# Fitting a minibinder to shikimate kinase

A binder that lays a strand among the strands of another protein faces a chemical problem. Backbone hydrogen bonds can align the chains, but the side chains must also cover nonpolar surface without leaving polar groups stranded away from water. The target here is shikimate kinase from a Rhodothermales bacterium, and the binder has 64 residues. All structures and binding outcomes described below are computed, not measured.

Target sequence: MASGKSSLGRNVAAELEFGFLDLDRAIEAEAEKTIRDIFREDGEQAFRAAESAALRATSDLHEHVIALGGGTLVAESNMDWALGHGIVVFLDLPEEELVRRLSRSRTRRPLVEAMLKNPGQLERTVAQLLAERRSAYEKAHLTFRPEKTTAPKNARLLVRCLLPLLEKEDRGSPD

Starting binder: SFLGRYESEEELDRAEADYLRRQAGGHAERVRERLRAAGLSPEDWPRIFYIEEPLDPASDSALR

The predicted pose of the binder on its target:
């Protein structure tokens, strides 16, 4: 089943003939346990360290699309590092879509469940979190707002935004 | 090329793609300027795309 982040990223990688990596899966593979278990057993700071290490290890890759977790680039050191080692794309998903995904997630957490009991609370919390993170996400090289269409079509649109960044500029006299 | 494959799509889809391509051209130059400011030559530009989706239910700690 297509989750939003992996579906778009996989389709973009396929169109570019690039590799694809989901950072969450890389974190779990290195830790040999789920992210849920990392938080539960080792705590948030251990997760943040694993996240930063996995992110930095991606510089060993070539021609890849890396799907990041939803808070990876909120940390300034991670955003600054990513900006220096790859092209950073922020997916500007509509707030109602984010709410829908949180409401339907198989990993729905007690905090989300509590907010669902109070009409409008999840929506307000999503809006507040995005507002708090806006300055971080504005540092991205590209902000892409998906259209209301299929993941393959959205991937083709994003690829058209990315292709000029992959082209060599040695033809003609650019002076 | 990818552009050649998309030229056979429905006229509406092509119009949306052309619009985004024109916007992406301006974005591409801005990105190139930022890379140059960071000390990267065009031939050394990273071929890695990092895609961040906000508020990932699995890993975003704000909602734990």

The binder has two helices, a strand and a long tail. Its strand pairs with target residues 64–68 on one side and 87–91 on the other, while its helices initially lie near target residues 139–169. Each round alters the reference, the best design so far, which remains in place unless a variant improves on it.

## The strand, the tail and their surroundings

Round 1 makes the change Asp56Lys in the binder's tail, where the aspartate rests against target Lys5. Computed binding is about the same. The lysine forms salt bridges with target Asp22 and Asp24, but binder residues 57 and 60 lose backbone hydrogen bonds to target Arg109, perhaps cancelling the gain.

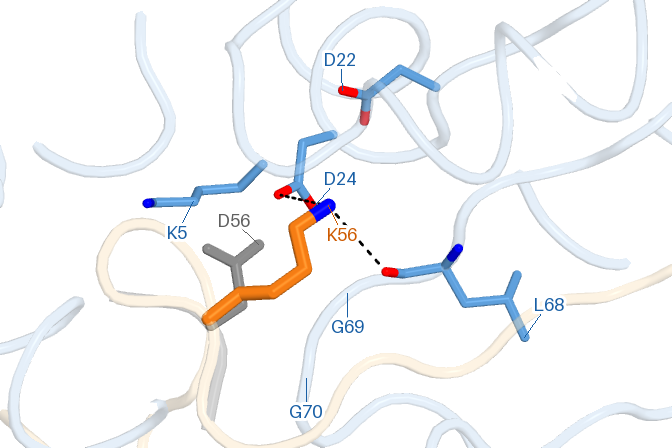
Asp56Lys near target Lys5, Asp22 and Asp24, with the old side chain gray, the new one orange and target residues blue. The close-ups each come from a single predicted structure, whose polar contacts are dashed; the text follows the consensus of the predictions, so the two can differ.

Round 2 combines Arg32Thr and Arg64Asn. Binder Arg32 forms a salt bridge with target Glu169, while binder Arg64 touches target Phe39 and sits near the like-charged Arg109. The pair is predicted to be neutral. Thr32 only grazes the target, whereas Asn64 hydrogen-bonds to Arg109, so a lost attraction may balance a relieved repulsion.

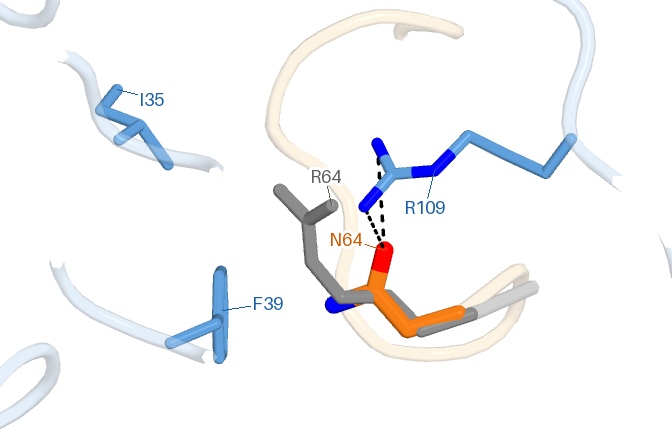
Arg64Asn beside target Ile35, Phe39 and Arg109.

Round 3 puts Tyr50Gln and Glu52Gln in the strand. Binder Tyr50 nestles among target Leu55, Ile66, Leu68 and Val88 and hydrogen-bonds to Thr58; binder Glu52 bonds to the backbone of target Thr72 and Leu73. Computed binding goes down sharply, and the binder can no longer be placed reliably. Glutamine probably replaces the aromatic ring or the carboxylate poorly, though their shares cannot be separated.

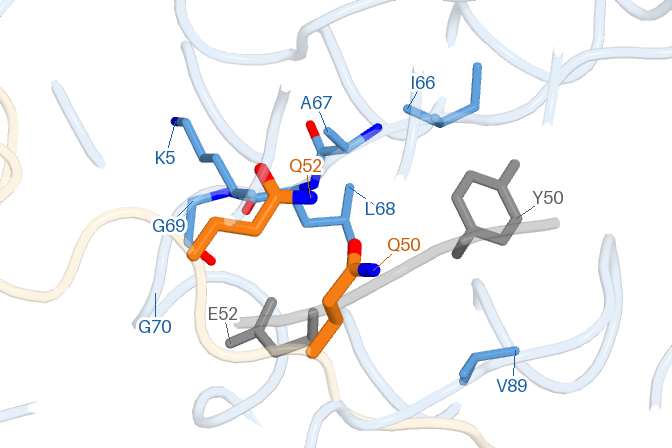
Tyr50Gln and Glu52Gln laid onto the earlier pose, near target Ile66, Leu68 and Val89.

In round 4, Phe2Asn replaces a binder ring that just brushes target Glu15. Computed binding holds steady. The asparagine finds no lasting partner, and in this pose the ring apparently offers little to lose.

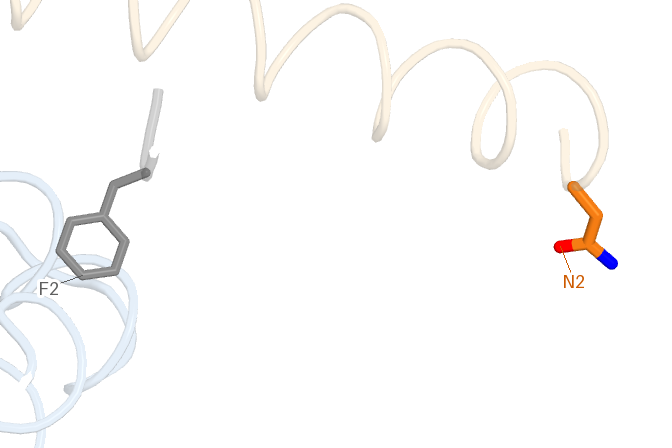
Phe2Asn, with the old binder laid onto the new pose and no target residue close enough to draw.

Round 5 tests Leu55Glu with Ser59Asn. Binder Leu55 lies against target Val126, Leu129 and Leu130, and binder Ser59 hydrogen-bonds to target Asp24. The combination is predicted to be deleterious, and the pose becomes uncertain. Placing a charge on a nonpolar patch is a plausible cause, although the asparagine may contribute.

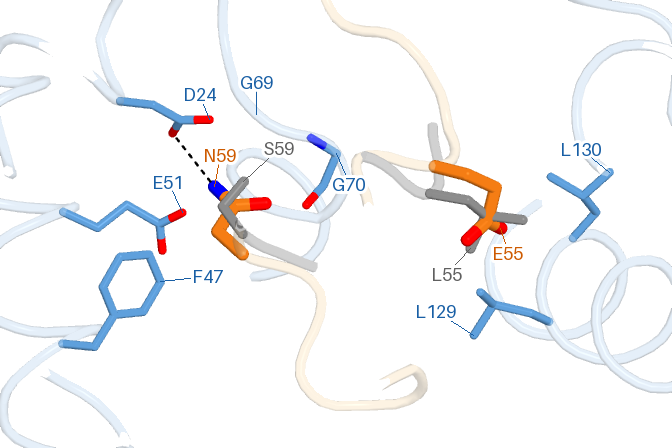
Leu55Glu and Ser59Asn with target Asp24, Leu129 and Leu130.

## The first helix and neighboring segments

Round 6 pairs Glu16Phe with Phe49Ile. Binder Glu16 scarcely reaches target Leu157, while binder Phe49 sits among nonpolar target residues including Leu16, Phe18, Val65 and Leu162. Computed binding goes up, and this variant becomes the reference.

The pose shifts. Phe16 now lies on a different face of the target, against Ala26, Ile27, Glu30, Ala50, Ala53 and Ala54, and the binder's N-terminus reaches target Ala31, Ile38 and Asp42. Ile49 keeps the strand pairing while covering less surface. Small alanine side chains leave room for a ring, making Phe16 an attractive explanation, but the changes are not tested apart.

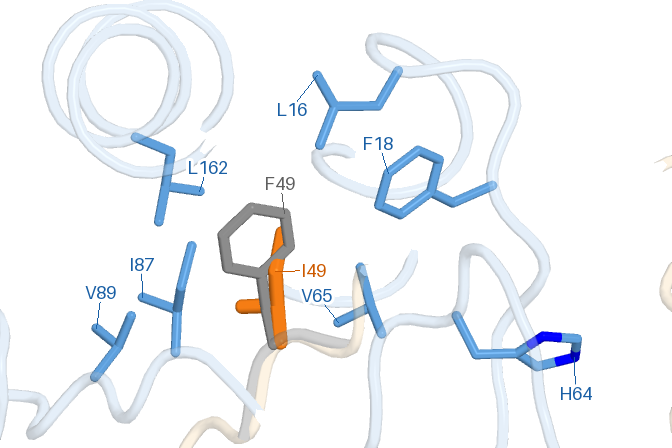
Phe49Ile among target Leu16, Phe18, Val65 and Leu162.

Round 7 introduces Arg5Asn and Pro42Glu. In the reference, binder Arg5 hydrogen-bonds to the backbone of target Glu30 and Ala31, and binder Pro42 leans on target His62. Computed binding goes down. Asn5 loses its hold, presumably being too short, and Glu42 only skims the histidine. Either loss could matter.

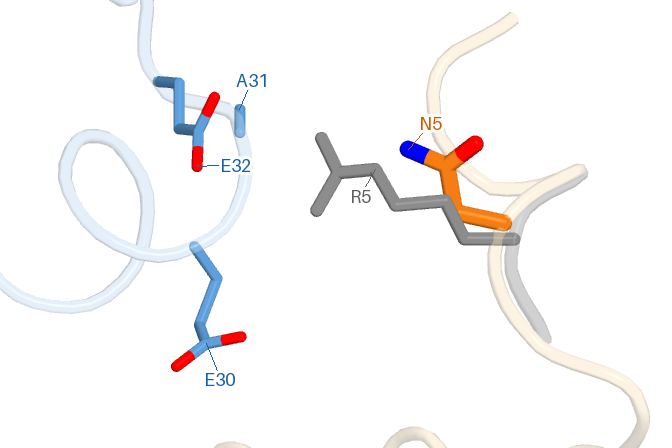
Arg5Asn near target Glu30, Ala31 and Glu32.

Round 8 changes the binder's first residue, Ser1Asn, where the serine touches target Asp42. This is predicted to be deleterious. The asparagine meets target Ala46 instead, and binder Tyr6 leaves target Glu30. The N-terminus may be seated less well, but these small differences do not clearly explain the result.

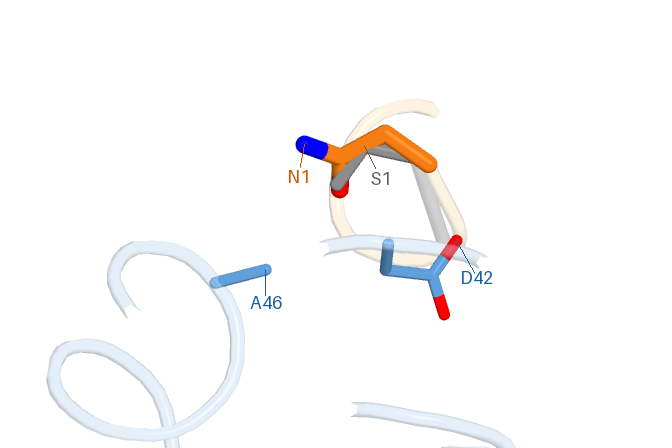
Ser1Asn beside target Asp42 and Ala46.

Leu20Ser, in round 9, replaces a binder leucine that covers target Ala57 and Thr58. Computed binding goes down. The serine makes no stable contact, the N-terminus loses its grip, and the helices return toward their starting partners, including target His141 and Arg160. The leucine's nonpolar bulk likely helps hold the newer arrangement.

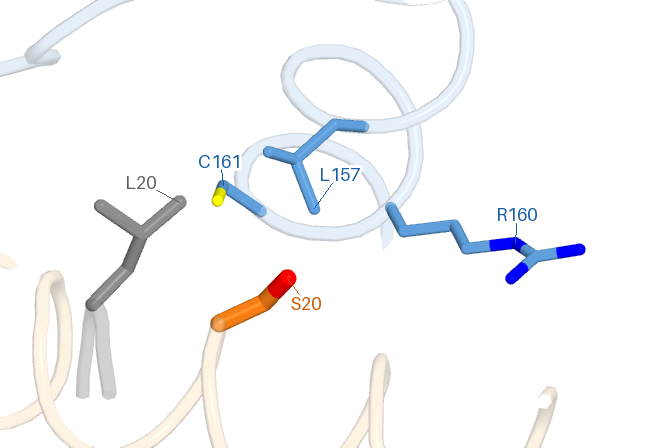
Leu20Ser near target Leu157, Arg160 and Cys161, with the old binder laid onto the new pose.

Round 10 joins Arg14Gln to Phe16Ile. Binder Arg14 has no regular partner, while Phe16 occupies the target's alanine-rich patch. The pair is predicted to be strongly deleterious. Gln14 also stays free, but the pose shifts, Ile16 ends up against target Leu157, and N-terminal contacts disappear. Nonpolar character alone seems insufficient at position 16: a short, branched side chain may not span the patch as a ring does.

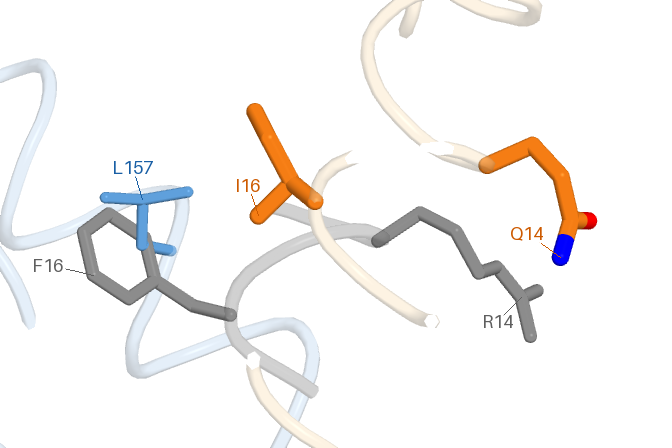
Arg14Gln and Phe16Ile with target Leu157, the old binder laid onto the new pose.

Round 11 tries Asp13Gln and Arg21Leu. Binder Asp13 forms a salt bridge with target Arg56, and binder Arg21 forms one with target Asp60. The combination is predicted to be beneficial, and both changes enter the reference. Gln13 lies across target Ala53, Arg56 and Ala57, and the new leucine rests against Asp60. Binder Leu20 also gains contact with target Leu21 and Leu61. Closer packing may outweigh the salt bridges, which often contribute little when exposed to water, but neither change can be credited alone.

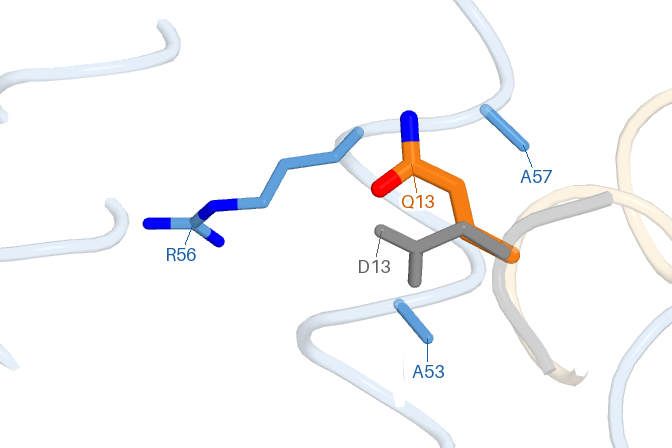
Asp13Gln against target Ala53, Arg56 and Ala57.

In round 12, Phe16Glu accompanies Trp45Tyr. Binder Phe16 still covers the alanine-rich patch, and binder Trp45 touches target His62. Computed binding goes down steeply. The pose shifts, Glu16 has no stable partner, Tyr45 just reaches target Leu165, and N-terminal contacts are lost again. The resemblance to round 10 points to the missing phenylalanine, although the tyrosine may share responsibility.

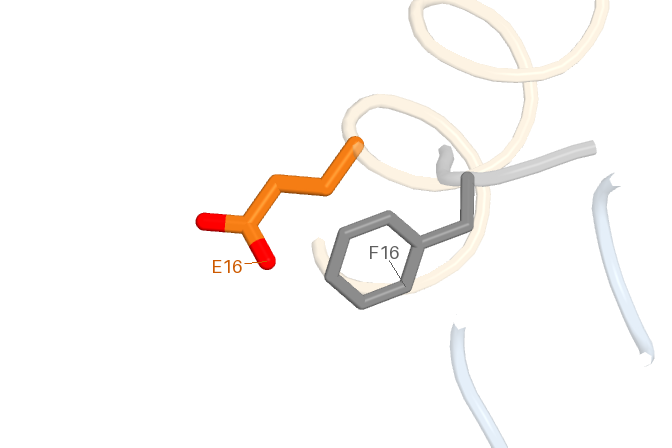
Phe16Glu, with the old binder laid onto the new pose and no target residue within drawing range.

## The loops and both helices

Round 13 makes the change Pro54Met just beyond the strand, where the binder's proline meets target Phe90, Leu98, Leu130 and Tyr137. It is predicted to be neutral. Methionine gives up Leu98 but reaches target Arg133 and Arg134, suggesting that this site accepts either nonpolar shape.

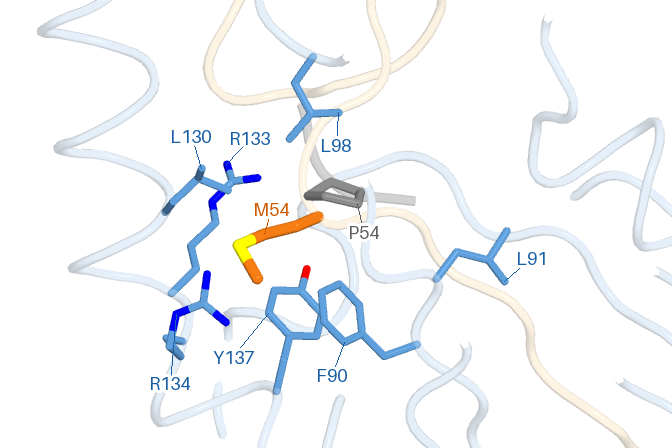
Pro54Met among target Phe90, Leu98, Leu130, Arg133 and Tyr137.

Round 14 places Ala28Glu in the binder's second helix, at an alanine with no persistent target contact. Computed binding goes up, and the variant becomes the reference. The glutamate lies along target Leu61 and His62 and hydrogen-bonds to both the backbone and side chain of the histidine. Binder His27 and Pro42 also gain hydrogen bonds to His62. A longer, polar side chain probably bridges a gap that alanine cannot, securing the helix to this target loop.

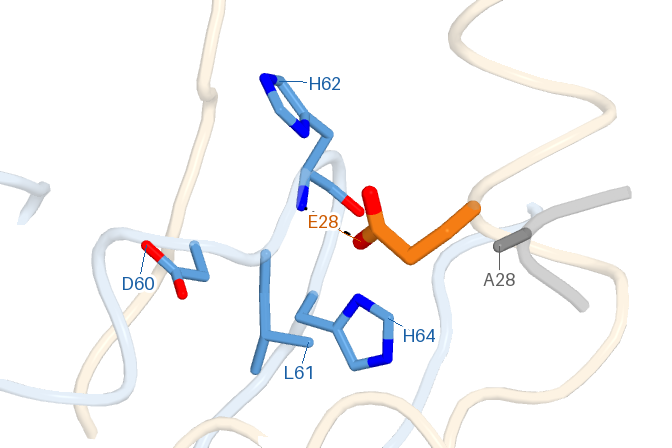
Ala28Glu beside target Asp60, Leu61, His62 and His64.

Round 15 tests Glu11Asp, at a binder residue that does not engage the target. Computed binding is essentially unchanged. The aspartate keeps the charge and likewise stays clear of the interface.

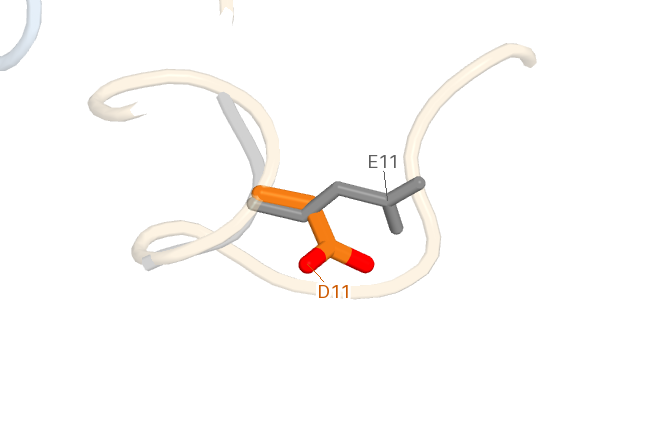
Glu11Asp, with no target residue near enough to draw.

Round 16 applies Arg14Gln alone, the binder's arginine still lacking a partner. The change is predicted to be neutral, and the glutamine makes no contact either. Although the reference has since changed, this supports attributing the large loss in round 10 to Phe16Ile.

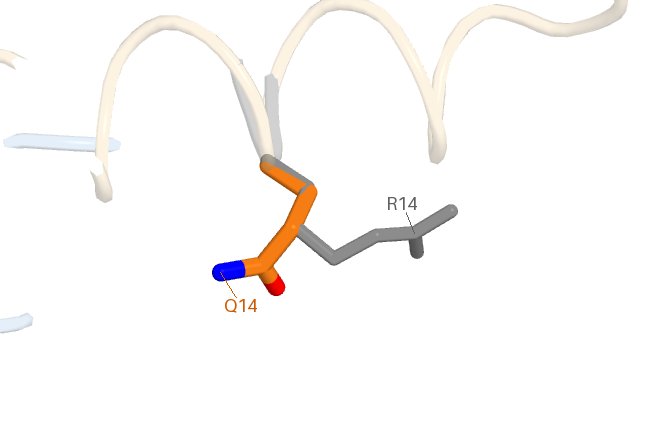
Arg14Gln, with no target residue close enough to show.

Round 17 combines Glu7Pro and Asp18Arg, both at binder positions without lasting target contacts. Computed binding stays level. Neither new residue engages the target, which likely explains why such different chemistry is tolerated.

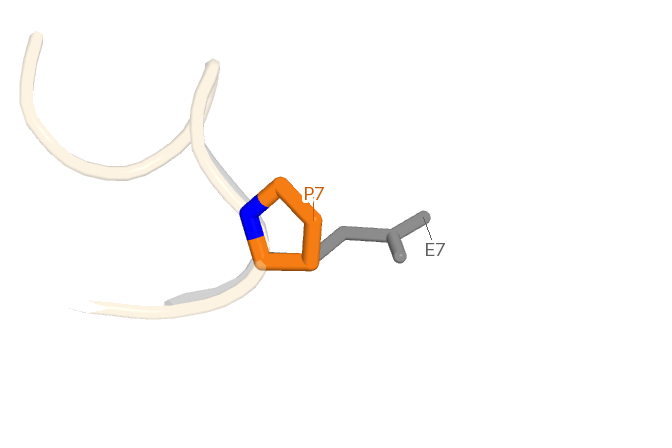
Glu7Pro, with no target residue in drawing range.

## The complete interface

The best design is the reference from round 14, carrying Asp13Gln, Glu16Phe, Arg21Leu, Ala28Glu and Phe49Ile. Its predicted binding is far better than that of the starting design, and its interface is modelled with confidence.

Final binder: SFLGRYESEEELQRAFADYLLRQAGGHEERVRERLRAAGLSPEDWPRIIYIEEPLDPASDSALR

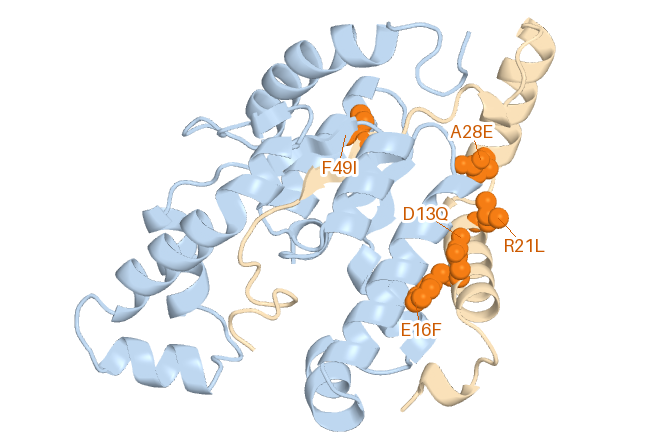
The final complex, with the target pale blue, the binder pale orange and side chains that differ from the start as orange spheres.

The predictions favor a paired strand supported by helices and a tail. In the strand, they favor keeping binder Tyr50 in its nonpolar pocket and Glu52 against the target backbone, with a nonpolar residue at 49. In the tail, position 54 accepts proline or methionine, and Leu55 and Ser59 are best retained.

On the first helix, they favor an aromatic ring at 16 for the target's alanine-rich patch and leucine at 20 for target Ala57 and Thr58. Gln13 and Leu21, taken together, fare better than the charged residues they replace. Glutamate at binder position 28 suits target His62, and Ser1, Arg5 and Pro42 are worth keeping. Binder positions 7, 11, 14 and 18 tolerate the changes tried.

The predictions argue against shrinking or charging the side chains that cover the target's nonpolar helical patches, replacing both strand anchors with glutamine, and assuming that an added salt bridge will improve binding.